# Designing a nanobody against the Rieske domain of nvd

The target is the Rieske domain of cholesterol 7-desaturase nvd from Hemicentrotus pulcherrimus.

Target sequence: IPLVASQDLVKGDVKYISAVGNEFAVYRGEDGEAYAVDAYCPHLGANMAIGGMVKGNCLTCPFHGWVFEGKEGKCVDIPYQEKGKSVPAQAKVKSWSVIEQNGFVLV

Starting nanobody, numbered sequentially along the chain: QLQLVESGGGLVQPGGSLRLSCEASGFSVSTSNMAWYRQAPGKQRELVAFILSFGYIEYADSVKGRFTISRDNAKNTVYLQMNSLRPEDTAIYYCAKVDLSGSRPPRYYWGKGTPVTVSS

Here is the predicted structure of the unmutated complex.
């Protein structure tokens, strides 16, 4: 299912896409790869596509800056948490397999 | 069916303590995202504390170090222990269940609230 045209998703962009009964945050990391995750953060449901920011190849939550990597959707950083504390394994978003073909980002 | 009943509110002097309870029915608090909100007169309802289904806890900055959220799975109850209370903590306190799907906006189920007044 095409989500967005490749030319409309530059490095550091995140787009909010509503398709097939799901709300996506679609972004392009600094590695040039496109990623798609569920739009709503597990932190209290903030929309990461509307107020979030691309950080490296990760997407931040707009509320408190929780950082999710796009390959598996794992939370990799909670910036206000004490150094040395682990991030809870269940703090993740659904990540979607993405193919970029024929000028489209596809799931 | 799904119901949240708050209790434990009342009148207390500054510096005092109260423990609020939120008894749930129709679902299990042990596997739910639960929150306490409060609403002072003339203000919008604001988040006080939450506990996610997997046990992650967070507090509003204004209550950190003074308030503690917890749950008792056997009693299907969520608590808010409020210490070192201040007049600005005066509000109606609401318990909420928050459904987080990731793919859709969050949905809230609210209790009726329990009033807390902090005054000399």
């Amino acid at each position: 299912i095409p989500l967005v045209a490749s030319q409309d998703l530059v490095k550091g962009d995140v787009k909010y896409i509503s398709a097939v009964g799901n709300e996506f945050a679609v972004y392009r990391g600094e590695d040039g790869e496109a990623y798609a995750v569920d739009a709503y953060c597990p932190h209290l449901g903030a929309n990461m596509a509307i107020g979030g920011m691309v950080k490296g190849n990760c997407l931040t939550c707009p509320f408190h800056g929780w950082v999710f990597e796009g390959k598996e959707g794992k939370c990799v950083d909670i910036p206000y948490q004490e150094k040395g504390k682990s991030v809870p394994a269940q703090a993740k978003v659904k990540s979607w397999s993405v193919i970029e073909q024929n000028g489209f980002v596809l799931v | 069916q799904l119901q949240l009943v708050e209790s434990g509110g009342g009148l207390v002097q500054p510096g005092g303590s109260l423990r609020l309870s939120c008894e749930a029915s129709g679902f299990s608090v042990s596997t739910s995202n639960m929150a306490w909100y409060r609403q002072a007169p003339g203000k919008q309802r604001e988040l006080v504390a939450f506990i996610l289904s997997f046990g992650y806890i967070e507090y509003a900055d204004s209550v950190k170090g003074r308030f503690t959220i917890s749950r008792d799975n056997a009693k299907n109850t969520v608590y808010l222990q409020m210490n070192s209370l201040r007049p600005e903590d005066t509000a109606i306190y609401y318990c909420a269940k928050v459904d987080l799907s990731g793919s859709r906006p969050p949905r809230y189920y609210w209790g009726k609230g329990t009033p807390v007044t902090v005054s000399s």

None of these binders has been made or assayed; all structures and binding effects are predictions.

1. What does F50L do in the binder's CDR2? It brings a large predicted gain. The starting nanobody has no reliably modelled position on the target, whereas this variant settles with L50 against target loop residue L44. Leucine probably fits this hydrophobic spot better than a bulkier aromatic ring. The variant becomes the parent sequence.

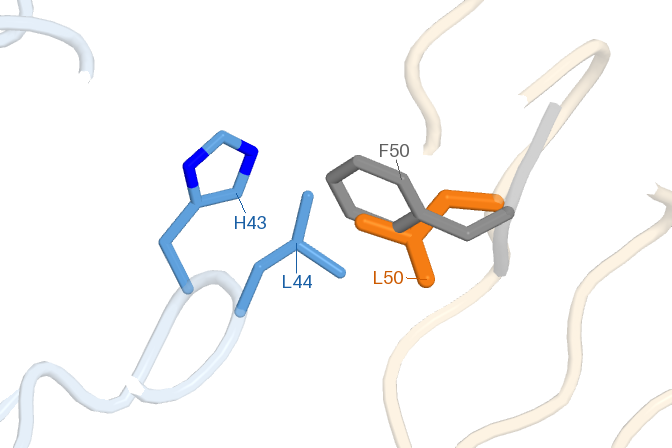
F50L beside target H43 and L44, with the old side chain gray, the new one orange and target residues blue. The close-ups each come from a single predicted structure, whose polar contacts are dashed; the text follows the consensus of the predictions, so the two can differ.

2. How does V98E/P105G fare in CDR3? It ranks far worse than the parent sequence, and its placement is uncertain. Binder P105 rests on target Y40 in the parent, while V98 has no consistent partner. Losing the proline's packing and stiffness may be costly, but so may the added charge.

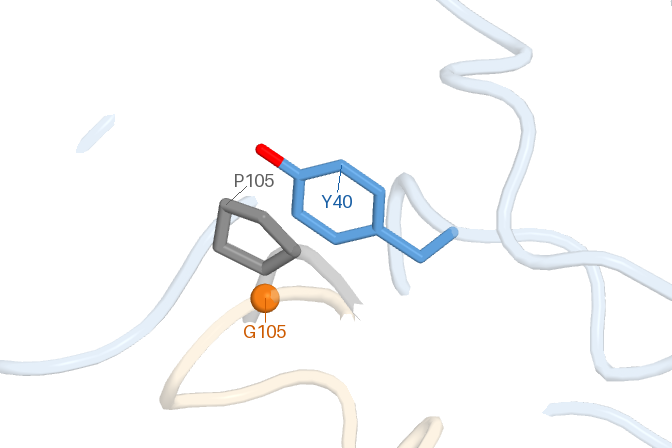
P105G beside target Y40.

3. What follows from L50F/Y108I? Predicted affinity is far lower, with no dependable binding arrangement. In the parent, binder L50 lies against target L44, which Y108 in CDR3 only grazes. Undoing the first change is a likely cause, though Y108I may contribute.

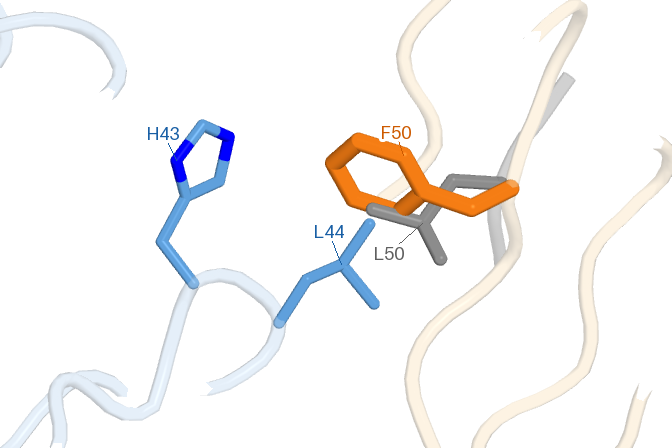
L50F near target H43 and L44.

4. What about L52N in CDR2? The predicted effect is negative. Binder L52 brushes target P42, H43 and W66, but asparagine keeps no lasting contact, and new packing between binder F54 and target W66 does not compensate. These rings may prefer a nonpolar neighbor.

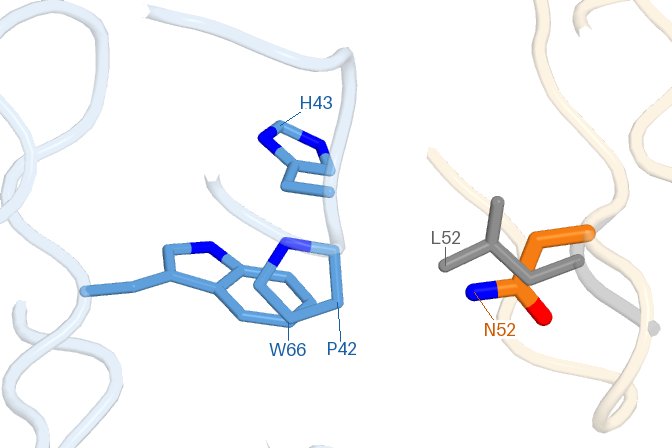
L52N with target P42, H43 and W66.

5. Does R104S in CDR3 make a difference? Predicted affinity is essentially unchanged. Arginine skims target G21 and Y40, and serine keeps a faint contact with Y40, so the long, charged side chain seems to add little. The parent sequence retains R104.

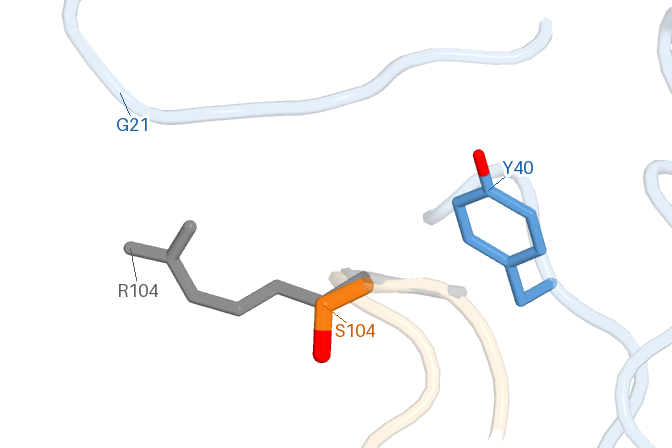
R104S near target G21 and Y40.

6. Where does L50F/R107I rank? Far worse, and the binder cannot be placed with confidence. In the parent, R107 in CDR3 has no regular target contact, while L50 meets target L44. Suspicion again falls on phenylalanine, although the two changes are not separated here.

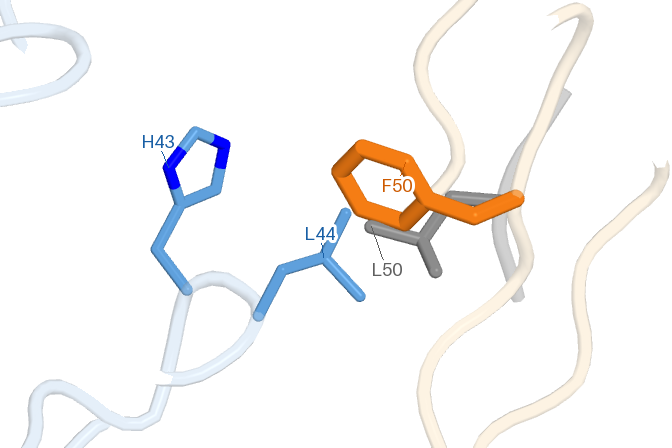
L50F alongside target H43 and L44.

7. What happens with E58Y/S101G? There is a large predicted loss, and no clear binding mode remains. Binder E58 in CDR2 normally lies against target H43 and Y80 and hydrogen-bonds to both; S101 in CDR3 only just reaches target D38. Tyrosine may fail to replace the carboxylate's bonds, and glycine may loosen the loop.

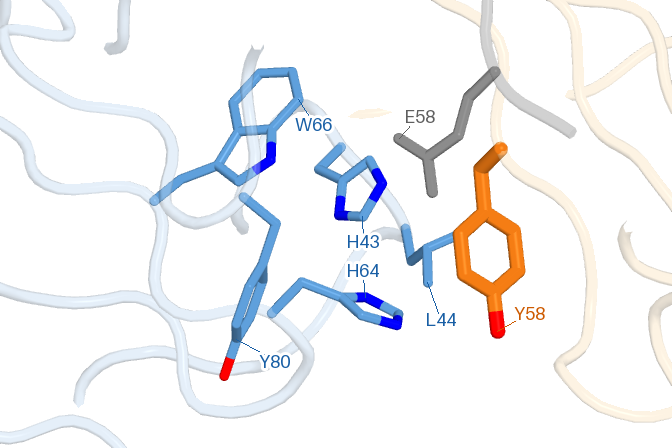
E58Y among target H43, L44, H64, W66 and Y80.

8. How does CDR3 respond to G102F/S103Y? Predicted affinity decreases sharply, and the modelled complex becomes unreliable. The parent makes backbone-to-backbone hydrogen bonds here, from G102 to target A39 and Y40 and from S103 to target strand residue E23. Such bonds need a close approach, which either new ring could obstruct.

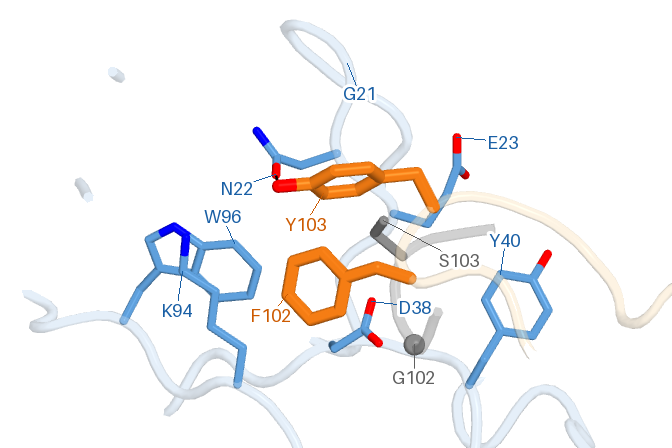
G102F/S103Y with nearby target residues including N22, E23, D38 and Y40.

9. What is the effect of S101P in CDR3? Predicted affinity increases. Proline, like serine, makes only a glancing contact with target D38, but binder S103 gains a backbone hydrogen bond to that residue. Proline restricts the backbone and may hold the loop in a shape suited to the target. This variant, F50L/S101P, is the new parent sequence.

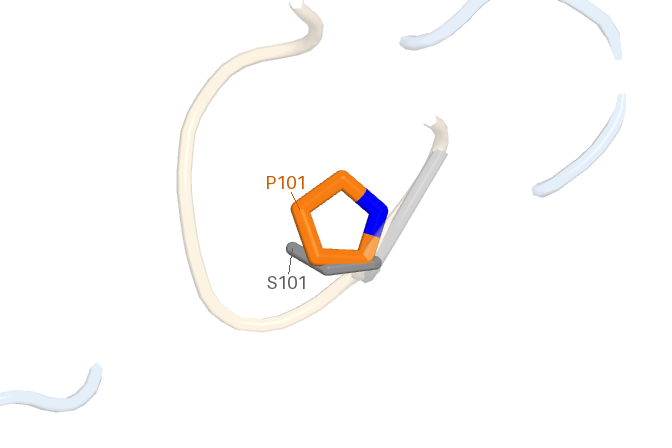
S101P, with no target residue close enough to be drawn.

10. How does L100F in CDR3 compare with the new parent? It ranks far worse and has no well-defined position on the target. Binder L100, like L50, sits against target L44, and the space there may not accommodate a broad, flat ring.

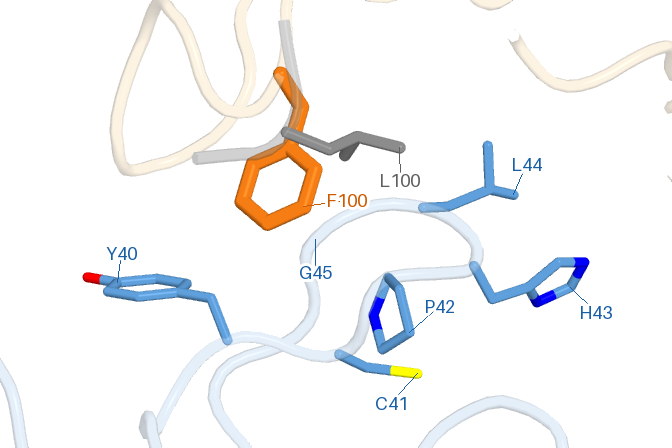
L100F beside the target loop from Y40 to G45.

11. What comes of Y56N in CDR2? The predicted effect is strongly negative. Tyrosine spans target W66, I78 and P88, whereas asparagine keeps only a marginal contact with P88. A small polar side chain apparently cannot cover this hydrophobic patch.

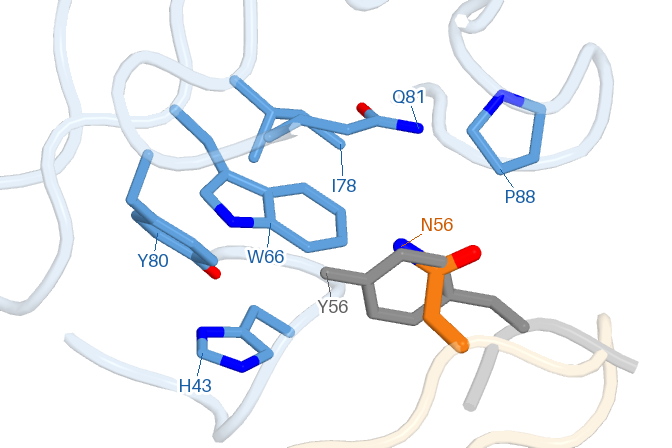
Y56N with target residues including W66, I78 and P88.

12. And F54M, in the same loop? Predicted affinity is lower. Both side chains lie against target P88, Q90 and A91, so the contacts do not explain the loss. The ring's greater rigidity may matter.

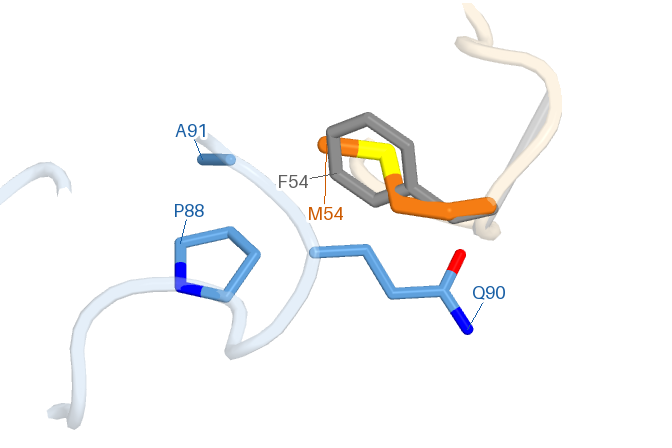
F54M beside target P88, Q90 and A91.

13. What does L52N do now that the binder carries P101? It gives a large predicted loss. Leucine's light contacts with target P42 and H43 disappear, although binder S103 picks up packing against target N22. Losses on two parents suggest that L52 matters more than its contacts imply, perhaps by supporting CDR2.

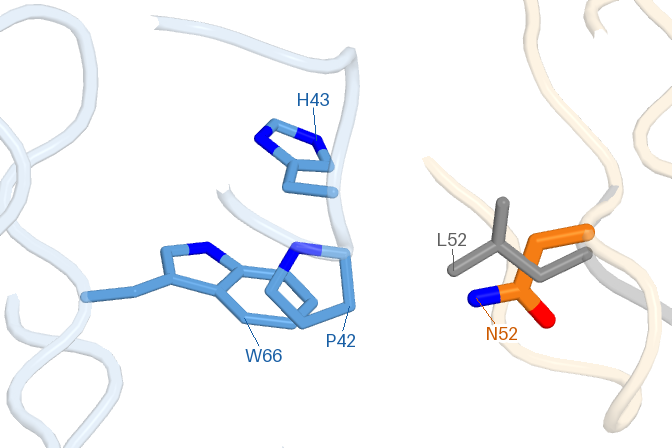
L52N near target P42, H43 and W66.

14. How does L100W turn out? Predicted affinity is much lower. The parent's contact between L100 and target L44 gives way to an uncertain placement of the whole binder. Tryptophan is larger still than phenylalanine, so crowding is again plausible.

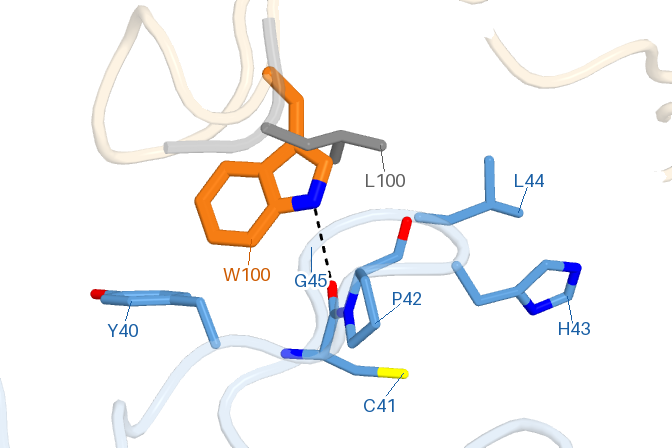
L100W beside target residues Y40 to G45.

15. What results from L50F/L100A? The variant ranks far worse, though it stays docked. Both parent leucines meet target L44; now F50 lies against target H43 and L44, and A100 only skims L44 and G45. Binder E58 gains a hydrogen bond to target H64, and binder V98 comes against target L44, without making up the loss. Alanine may leave a gap, but either change could be responsible.

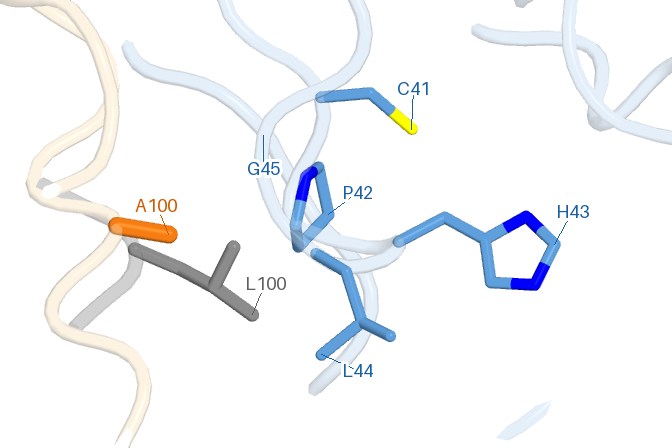
L100A beside target residues C41 to G45.

16. What does L50F do alone? Predicted affinity decreases steeply, so this change needs no partner to cause a loss. Phenylalanine contacts target H43 as well as L44, the residue leucine meets. Reaching more of the target need not mean a better fit, and the ring may disturb the surrounding interface.

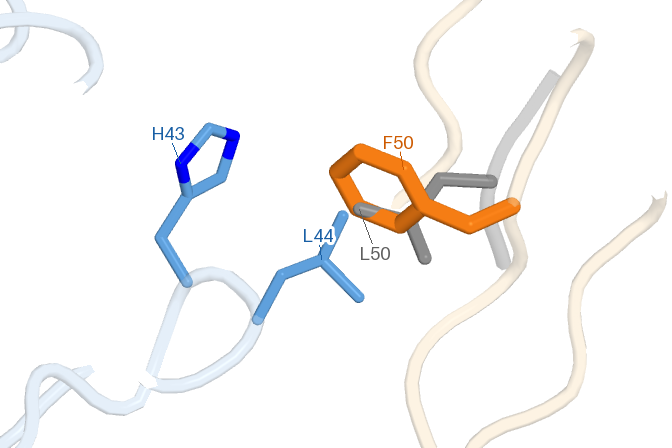
L50F with target H43 and L44.

17. How does L100G/P105R fare? The predicted loss is large, and no trustworthy arrangement emerges. Glycine removes the side chain that meets target L44, while arginine replaces the compact ring lying on target Y40. Both could also make CDR3 more flexible, and their shares are unknown.

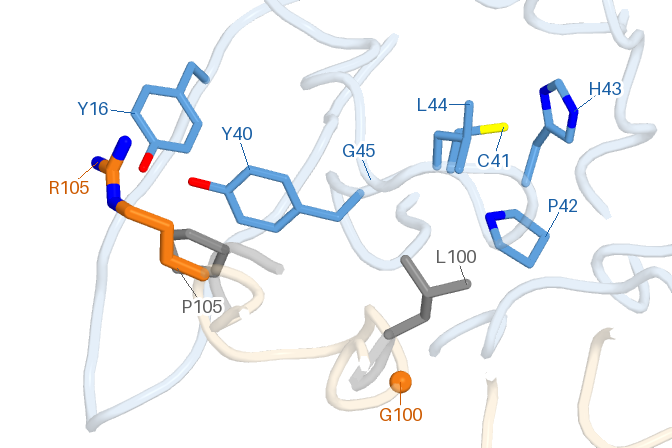
L100G/P105R with target Y16 and Y40 to G45.

18. What does V98I/R104S do in CDR3? The predicted effect is positive, and both changes are kept. Unlike valine, the longer I98 just reaches target L44. S104 retains arginine's light contacts with target E23 and Y40 but not G21, and binder S103 gains packing against target N22. R104S was neutral on an earlier parent, which hints that the extra hydrophobic reach helps, but V98I is never tried alone.

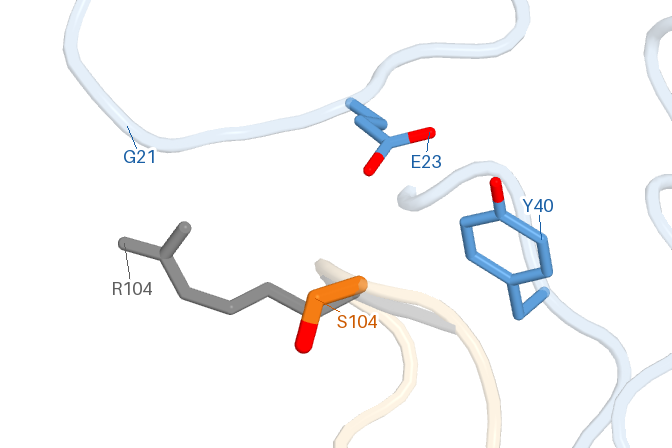
R104S near target G21, E23 and Y40.

The best design is variant 18, carrying F50L/V98I/S101P/R104S. It ranks far better than the start and has a confidently predicted interface.

Final sequence: QLQLVESGGGLVQPGGSLRLSCEASGFSVSTSNMAWYRQAPGKQRELVALILSFGYIEYADSVKGRFTISRDNAKNTVYLQMNSLRPEDTAIYYCAKIDLPGSSPPRYYWGKGTPVTVSS

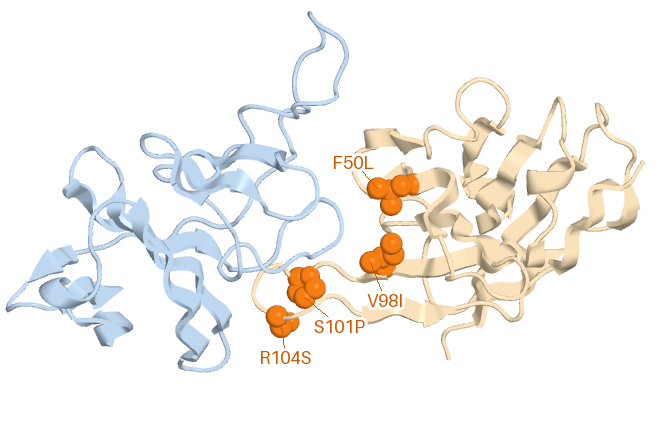
The final complex, with the target pale blue, the binder pale orange and side chains that differ from the start as orange spheres.

What does this target want from a binder? The predictions favor medium-sized aliphatic side chains around target L44: leucine at binder positions 50 and 100, possibly helped by isoleucine at 98. In CDR2 they favor aromatic rings, with F54 against target P88, Q90 and A91 and Y56 across target W66, I78 and P88. Binder L52 is best left nonpolar, and E58 supplies hydrogen bonds to target H43 and Y80.

In CDR3 the predictions favor small residues, G102 and S103, whose backbones bond to those of target A39, Y40 and E23, with proline just before them at 101. Binder P105 and P106 rest against target Y40 and G45 respectively, while position 104 accepts arginine or serine.

The predictions disfavor phenylalanine at binder position 50, phenylalanine or tryptophan at 100, asparagine at 52 or 56, and methionine at 54. Shrinking L100, replacing P105 or putting aromatic rings at 58, 102 or 103 also looks unfavorable, although that evidence comes only from paired changes.